The target is a carrier domain-containing protein from Streptomycetaceae.

Target sequence: MDVADRVTAVLVRMYRLAPESVLPDVPLYRLHIDSLALEELRLVLEDELRIDLEDVRLTSRSTVRELMDAVCAKTATV

Starting antibody Fv, with each chain numbered sequentially: VH: QVQLVQSGAEVKKPGASVKVSCKASGYTFTNYNINWVRQAPGQGLEWMGEIIPKNGEAYYDEKFQGRVTMTRDTSISTAYMELSRLRSDDTAVYYCARARDKLDLSLAYWGQGTTVTVSS VL: DIQMTQSPSFLSASVGDRVTITCRASQSIYLALAWYQQKPEKAPKRLIYKASSLQSGVPSRFSGSGSGTEFTLTISSLQPEDFATYYCQQAYSASYTFGQGTKLEIK

Co-folded model of the target and the binder:
């Protein structure tokens, strides 16, 4: 399972989303992911993927693509 | 039943502000974003922005950035949209709307609309 | 912003006709496309979501198809109550955008 599929699975699980809603240019706030929810997401992704996202600039305005790119960059260095 | 009930029609002069309310019922207000869409007479629909009611974070279309403020009062399940420095071309029907659920993001539930007329 | 172009802007047809309205997106929106019906002085009513899923309570003569950049709304047998303006909408990017509308008149 590639990184994008794993991140999608986390989003679907945590926020009870339809997988077909998790599209590249959808902003996280559209998925009802506010700033607090985004911090919870960071922690879950860090734990499940064994990565460090502390220096990654993500906000609720970020798109799914930006989230995926950030996570992918960090898994490439593990 | 999901219902979105909006405040009544408004007549304003150029330069004024208008605040439209949208009272939600039939669901847990904090679980879904509220979107605002407007429609000028004889024209199409234009998205203005949306708010996450749980914490009040709002996100605006670039055209309205700096003139629009979206807020809510969770104690009465009501969202608000305020548009300032009104111009004659802000004359429109303003709608609040909500997605059905997390299975799709398009706008299933609509308020009845609030007519705002801006004239000298 | 993703531009949504509907065609035609105006359509006149008879009861019983098959009517097709098209919507083109300026870039791929996958299946994130909705169709709305709006009658004078009423709020829009969603007919179709996710390009082809029929909203509950909408008659089965309405159908949607397409993906990516090209989408169609079809009314298989036009009824008098179908006189309205129809809008497509992309639900893909941050700024939702709508087509300019298609006004359908019944002869």
């Amino acid at each position: 399972m590639d990184v994008a599929d794993r991140v999608t699975a986390v989003l679907v699980r945590m926020y009870r989303l339809a997988p077909e809603s998790v599209l590249p240019d959808v902003p996280l706030y559209r998925l009802h992911i506010d700033s607090l929810a985004l911090e919870e997401l960071r922690l879950v992704l860090e734990d499940e993927l064994r990565i460090d996202l502390e220096d990654v600039r993500l906000t609720s305005r970020s798109t799914v693509r930006e989230l995926m790119d950030a996570v992918c960059a960090k898994t490439a260095t593990v | 039943q999901v219902q979105l009930v909006q405040s009544g029609a408004e007549v304003k002069k150029p330069g004024a502000s208008v605040k439209v309310s949208c009272k939600a019922s039939g669901y847990t207000f904090t679980n879904y974003n509220i979107n605002w869409v407007r429609q000028a007479p004889g024209q199409g629909l234009e998205w203005m922005g949306e708010i996450i009611p749980k914490n009040g974070e709002a996100y605006y279309d670039e055209k309205f950035q700096g003139r629009v403020t979206m807020t809510r009062d969770t104690s009465i399940s009501t969202a608000y949209m305020e548009l300032s420095r009104l111009r004659s071309d802000d004359t429109a029907v303003y709608y609040c709307a909500r997605a059905r659920d997390k299975l799709d993001l398009s706008l299933a539930y609509w308020g009845q609309g609030t007519t705002v007329t801006v004239s000298s | 912003d993703i531009q949504m172009t509907q065609s035609p802007s105006f359509l006149s047809a008879s009861v019983g006709d098959r009517v097709t309205i098209t919507c083109r997106a300026s870039q791929s929106i996958y299946l994130a496309l909705a169709w709305y019906q709006q009658k004078p002085e009423k709020a829009p009513k969603r007919l179709i979501y996710k390009a082809s899923s029929l909203q509950s309570g909408v008659p089965s003569r309405f159908s949607g198809s397409g993906s990516g950049t090209e989408f169609t709304l079809t009314i298989s047998s036009l009824q008098p109550e179908d006189f309205a303006t129809y809008y497509c909408q992309q639900a893909y990017s941050a700024s939702y955008t709508f087509g300019q509308g298609t006004k359908l008149e019944i002869k």

All structures and binding outcomes here are computed predictions, not laboratory measurements.

## Design 1

Q: What does light-chain A32→V do?

A: Predicted affinity falls, so the starting design stays. Either side chain only grazes target L23, while heavy-chain L105 loses its packing against target L31. The branched valine may nudge neighbouring loops.

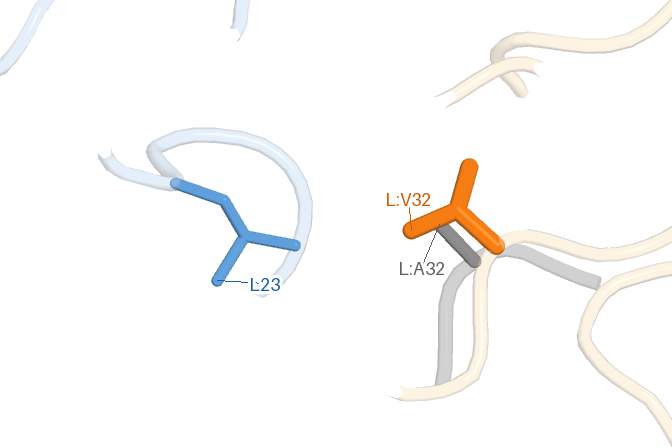
Light-chain A32→V beside target L23, with the old side chain gray, the new one orange and the target blue. Throughout, dashed lines are the polar contacts of just the one model drawn; only those that persist from model to model count as bonds in the text.

## Design 2

Q: How does heavy-chain I52→L fare?

A: It is predicted to be tolerated, with no clear gain, and is not kept. Leucine still lies against target Y29 and D34 but not H32, which also loses hydrogen bonds to heavy-chain T30 and N33. Those contacts seem dispensable here.

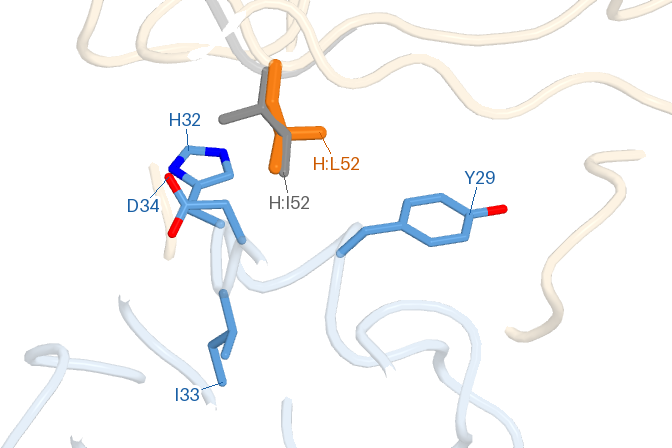
Heavy-chain I52→L with target Y29, H32, I33 and D34.

## Design 3

Q: What about light-chain Y92→F and Y96→R together?

A: Predicted affinity falls sharply, and both are dropped. No reliable complex emerges. Light-chain Y92 had hydrogen-bonded to target D25, and light-chain Y96 to target R30. Phenylalanine lacks the hydroxyl and arginine could repel R30, so either might contribute.

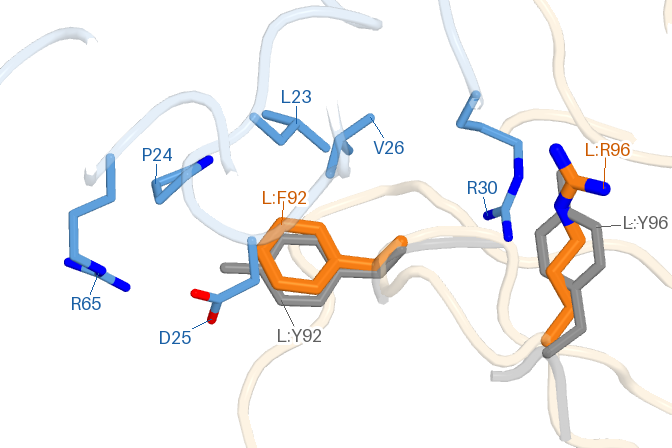
Light-chain Y92→F and Y96→R laid onto the earlier pose, near target L23, D25 and R30.

## Design 4

Q: What happens with heavy-chain Y59→F?

A: Predicted affinity rises, making this the best design so far. Both rings rest against target Y29, S60 and R61, suggesting that the hydroxyl is unnecessary there. The contacts do not explain the gain itself.

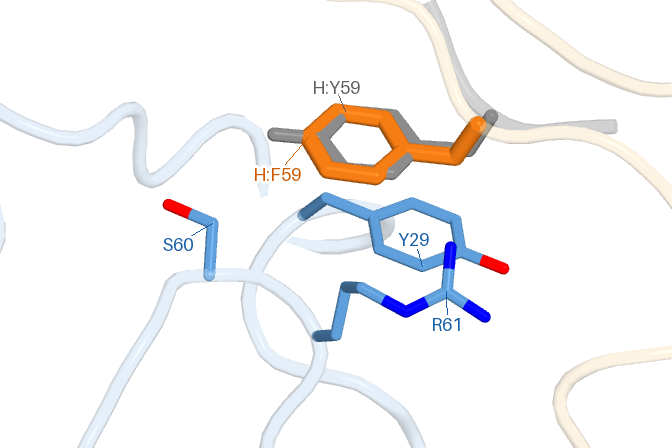
Heavy-chain Y59→F with target Y29, S60 and R61.

## Design 5

Q: What follows from heavy-chain N31→D and F59→Y with light-chain Y96→I?

A: The set is predicted to be severely damaging and is discarded. The antibody cannot be placed with confidence. Heavy-chain N31 had only brushed target H32, so likelier causes are reversing the previous gain and removing the light-chain ring beside target R30.

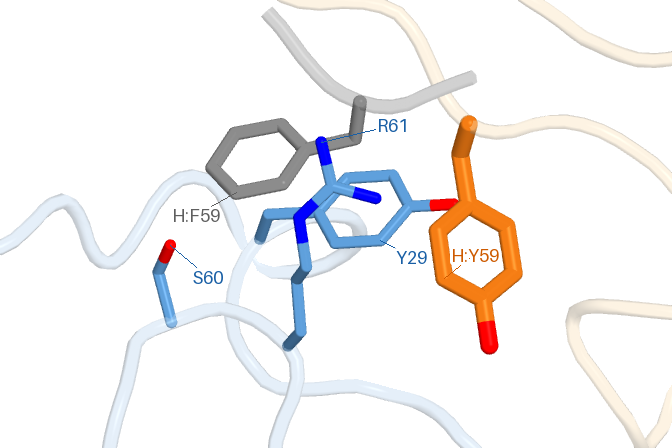
Heavy-chain F59→Y with target Y29, S60 and R61.

## Design 6

Q: How do heavy-chain L105→G and light-chain K50→I affect binding?

A: Predicted affinity drops steeply, and neither is kept. The leucine had nestled against target V26, R30 and L31, and the lysine had formed a salt bridge with target E20. Either loss could matter, but the new arrangement is too uncertain to interpret.

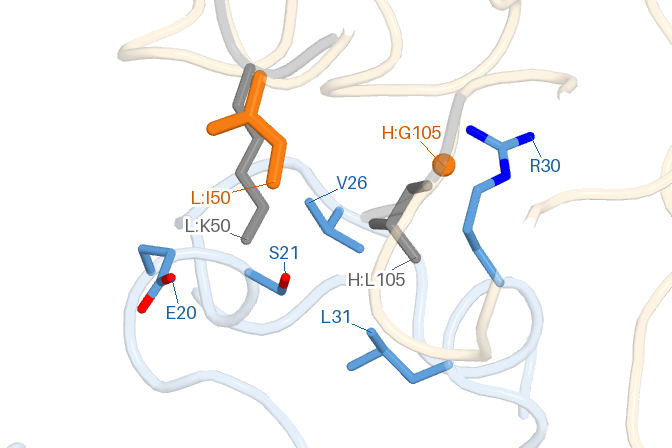
Heavy-chain L105→G and light-chain K50→I laid onto the earlier pose, near target E20, V26, R30 and L31.

## Design 7

Q: What if heavy-chain N33→F joins light-chain A94→I and Y96→F?

A: This is predicted to be damaging and is set aside. Heavy-chain F33 packs against target Y29, R30 and H32 but gives up asparagine's hydrogen bonds. Light-chain I94 adds contact with target Y29 and R61, while light-chain F96 stays against target R30 without hydrogen-bonding to it. Extra packing apparently fails to repay the lost polar contacts.

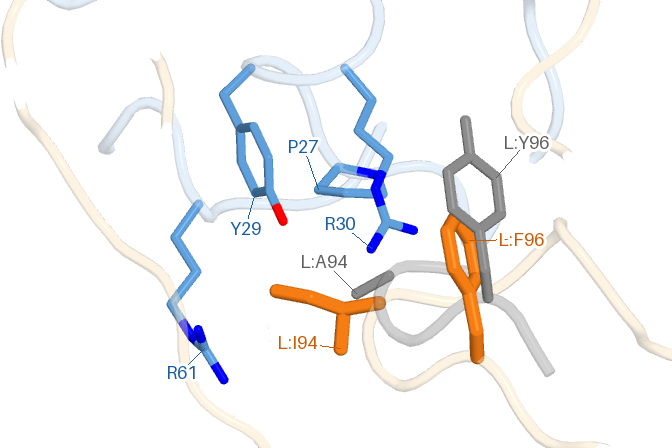
Light-chain A94→I and Y96→F with target P27, Y29, R30 and R61.

## Design 8

Q: What comes of heavy-chain K54→R and L103→W?

A: The pair is predicted to be advantageous, giving a new best design so far. Tryptophan keeps leucine's contact with target A18 and adds L17, though a backbone hydrogen bond to target S21 goes. Arginine only skims target H32 and D34. Broader packing or attraction to the aspartate may help, but neither mutation is tested alone.

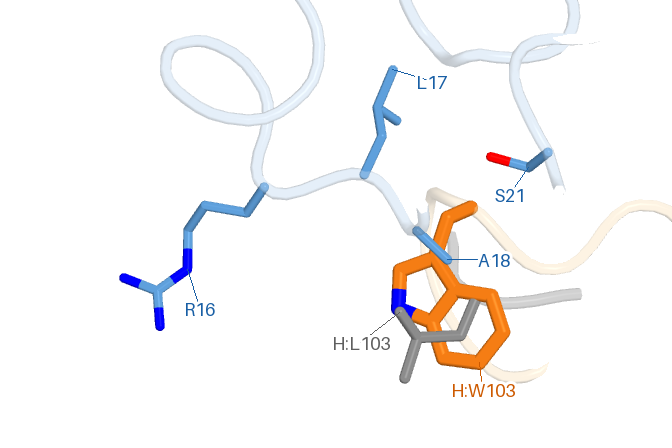
Heavy-chain L103→W with target R16, L17, A18 and S21.

## Design 9

Q: What is the effect of light-chain A32→N and Y96→E?

A: Predicted affinity falls far below the best design so far, which stands. No dependable binding geometry is found. Although glutamate could in principle pair with target R30, it may be a poor substitute for tyrosine's flat ring. The asparagine near target L23 could also contribute.

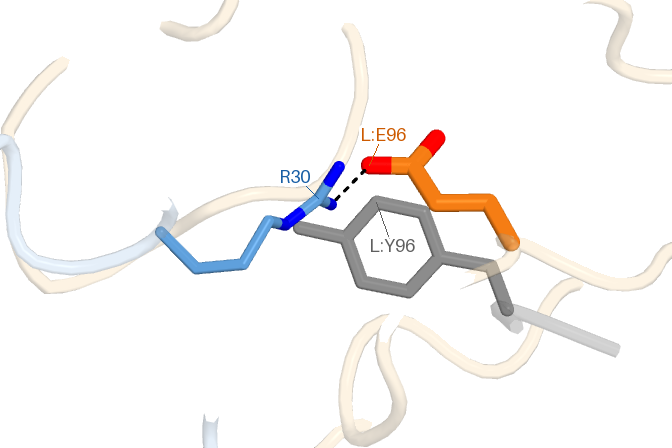
Light-chain Y96→E with target R30.

## Design 10

Q: How do heavy-chain T30→S and E57→Y turn out?

A: They are predicted to be highly damaging and are dropped. Threonine's backbone had hydrogen-bonded to target H32, and glutamate to both the backbone and side chain of target S35. Neither replacement holds a steady contact. S35 begins a helix, where a carboxylate plausibly suits exposed backbone NH groups better than a bulky ring.

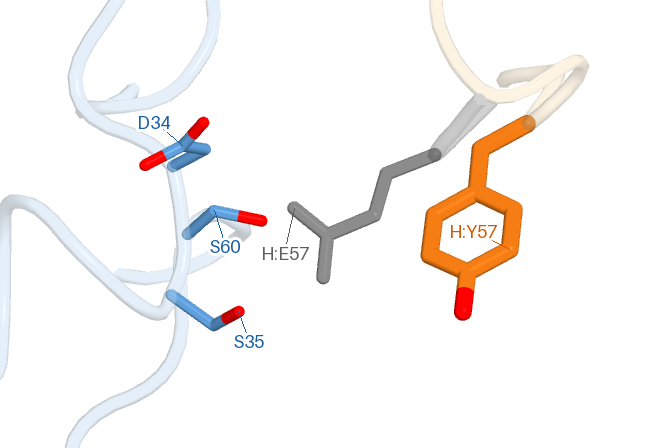
Heavy-chain E57→Y with target D34, S35 and S60.

## Design 11

Q: What does light-chain A91→S change?

A: Predicted affinity falls sharply, so alanine stays. It has no steady target contact, whereas serine lightly touches target V26 and R30. Heavy-chain L105 also loses contact with target S21, but these small shifts do not explain so large a fall.

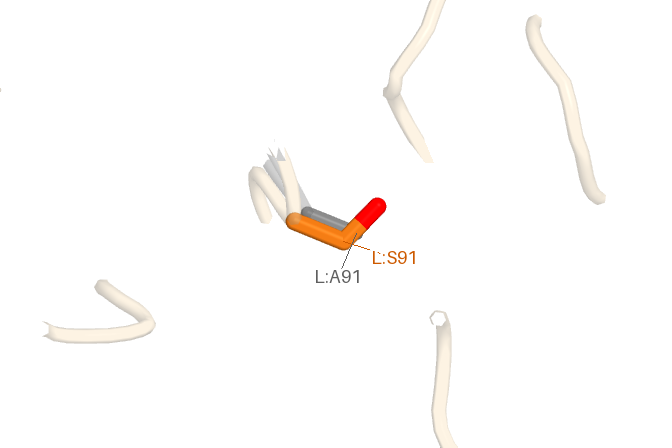
Light-chain A91→S, with no target residue close enough to draw.

## Design 12

Q: What about heavy-chain A58→K with L105→M?

A: The pair is predicted to be damaging and is not kept. Methionine matches leucine's contacts with target S21, V26 and R30, and the lysine's backbone gains a hydrogen bond to target R61. However, heavy-chain T30, N31 and N33 lose their hydrogen bonds to target H32. Similar losses are tolerated in design 2, so the cause is unclear.

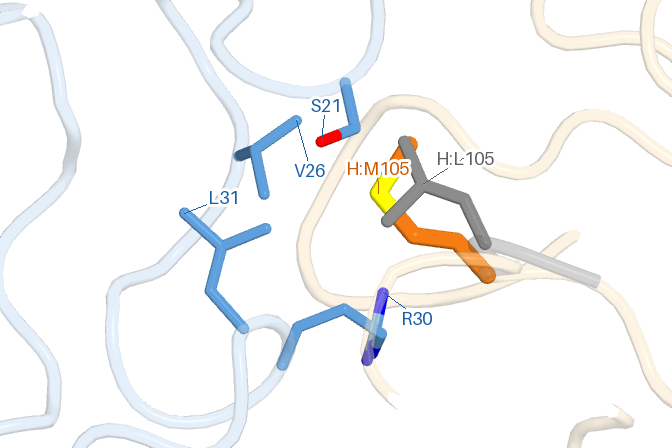
Heavy-chain L105→M with target S21, V26, R30 and L31.

## Design 13

Q: Where do heavy-chain N31→Y and Y32→T with light-chain Y92→K lead?

A: To a large fall in predicted affinity, so none is carried forward. Lysine forms a salt bridge with target D25 but loses tyrosine's packing against target L23 and P24 and its backbone bond to V26. Heavy-chain backbone bonds to target H32 also disappear. The new charge pair seems insufficient compensation.

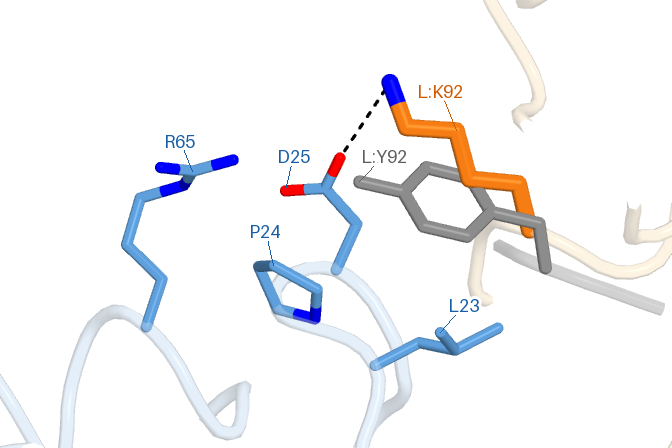
Light-chain Y92→K with target L23, P24, D25 and R65.

## Design 14

Q: How do heavy-chain N33→I and W103→I fare with light-chain Y92→V?

A: They are predicted to be very damaging and are discarded. Heavy-chain I33 touches target Y29 but loses the hydrogen bonds to Y29 and H32, and heavy-chain I103 keeps target A18 but not L17. Valine retains only packing against target D25, probably being too short to span tyrosine's patch.

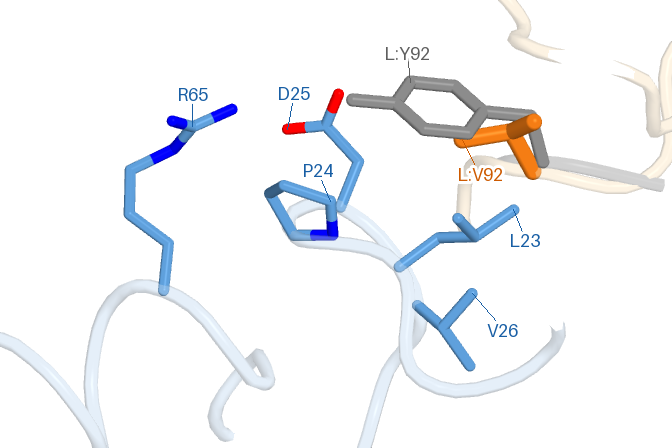
Light-chain Y92→V with target L23, P24, D25 and V26.

## Design 15

Q: What results from heavy-chain I52→L and W103→G with light-chain L31→F?

A: Predicted affinity rises, and all three are kept. Heavy-chain L52 preserves packing against target Y29 and D34, glycine merely grazes the target around L17 and A18, and light-chain position 31 makes no steady contact before or after.

Elsewhere, heavy-chain N55 gains a hydrogen bond to target S35, and packing appears between heavy-chain N33 and target H32 and between light-chain K50 and target E20. Glycine may let the loops settle differently, but no single mutation can be credited.

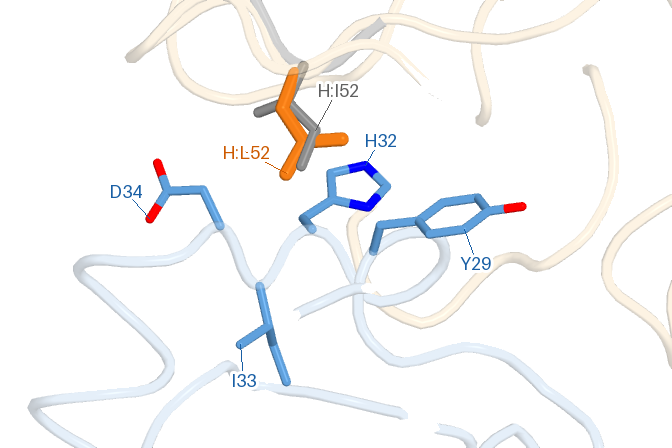
Heavy-chain I52→L with target Y29, H32, I33 and D34.

## What the predictions favor

Design 15 is the best overall, with predicted affinity far above the start. It carries heavy-chain I52→L, K54→R, Y59→F and L103→G, plus light-chain L31→F.

Final sequence: VH: QVQLVQSGAEVKKPGASVKVSCKASGYTFTNYNINWVRQAPGQGLEWMGEILPRNGEAFYDEKFQGRVTMTRDTSISTAYMELSRLRSDDTAVYYCARARDKGDLSLAYWGQGTTVTVSS VL: DIQMTQSPSFLSASVGDRVTITCRASQSIYFALAWYQQKPEKAPKRLIYKASSLQSGVPSRFSGSGSGTEFTLTISSLQPEDFATYYCQQAYSASYTFGQGTKLEIK

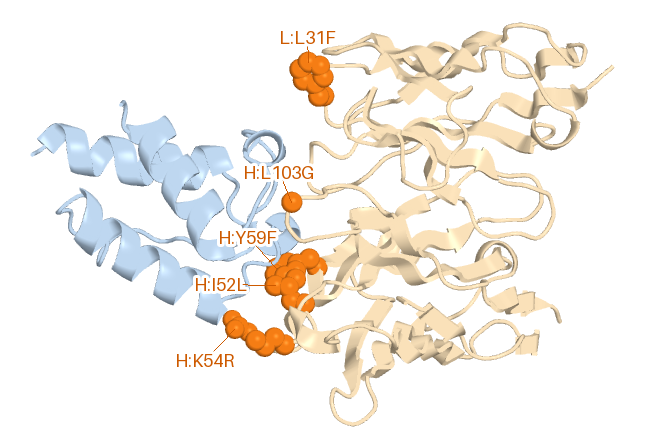
The final complex, with the target pale blue, the antibody pale orange and side chains that differ from the start as orange spheres.

The predictions favor surrounding target R30 with a salt bridge from heavy-chain E50, the ring and hydroxyl of light-chain Y96, and the backbone of light-chain S93 and A94. They also favor tyrosine at light-chain 92, spanning target L23 to V26, and hydrophobic side chains at heavy-chain 52 and 59 against target Y29. Phenylalanine at heavy-chain 59 is the only gain shown in isolation.

Around this core, the favored design pairs heavy-chain R54 with target D34, polar heavy-chain N55 and E57 with target S35, and light-chain K50 with target E20. Heavy-chain N33 bonds to the backbone of target Y29, and heavy-chain L105 covers target S21 and V26. Heavy-chain 103 does not need bulk.

The predictions argue against valine at light-chain 32 and serine at light-chain 91, however small those changes look. They also disfavor replacing light-chain K50, Y92 or Y96, or heavy-chain N33, E57 or L105, although that evidence comes entirely from combined mutations.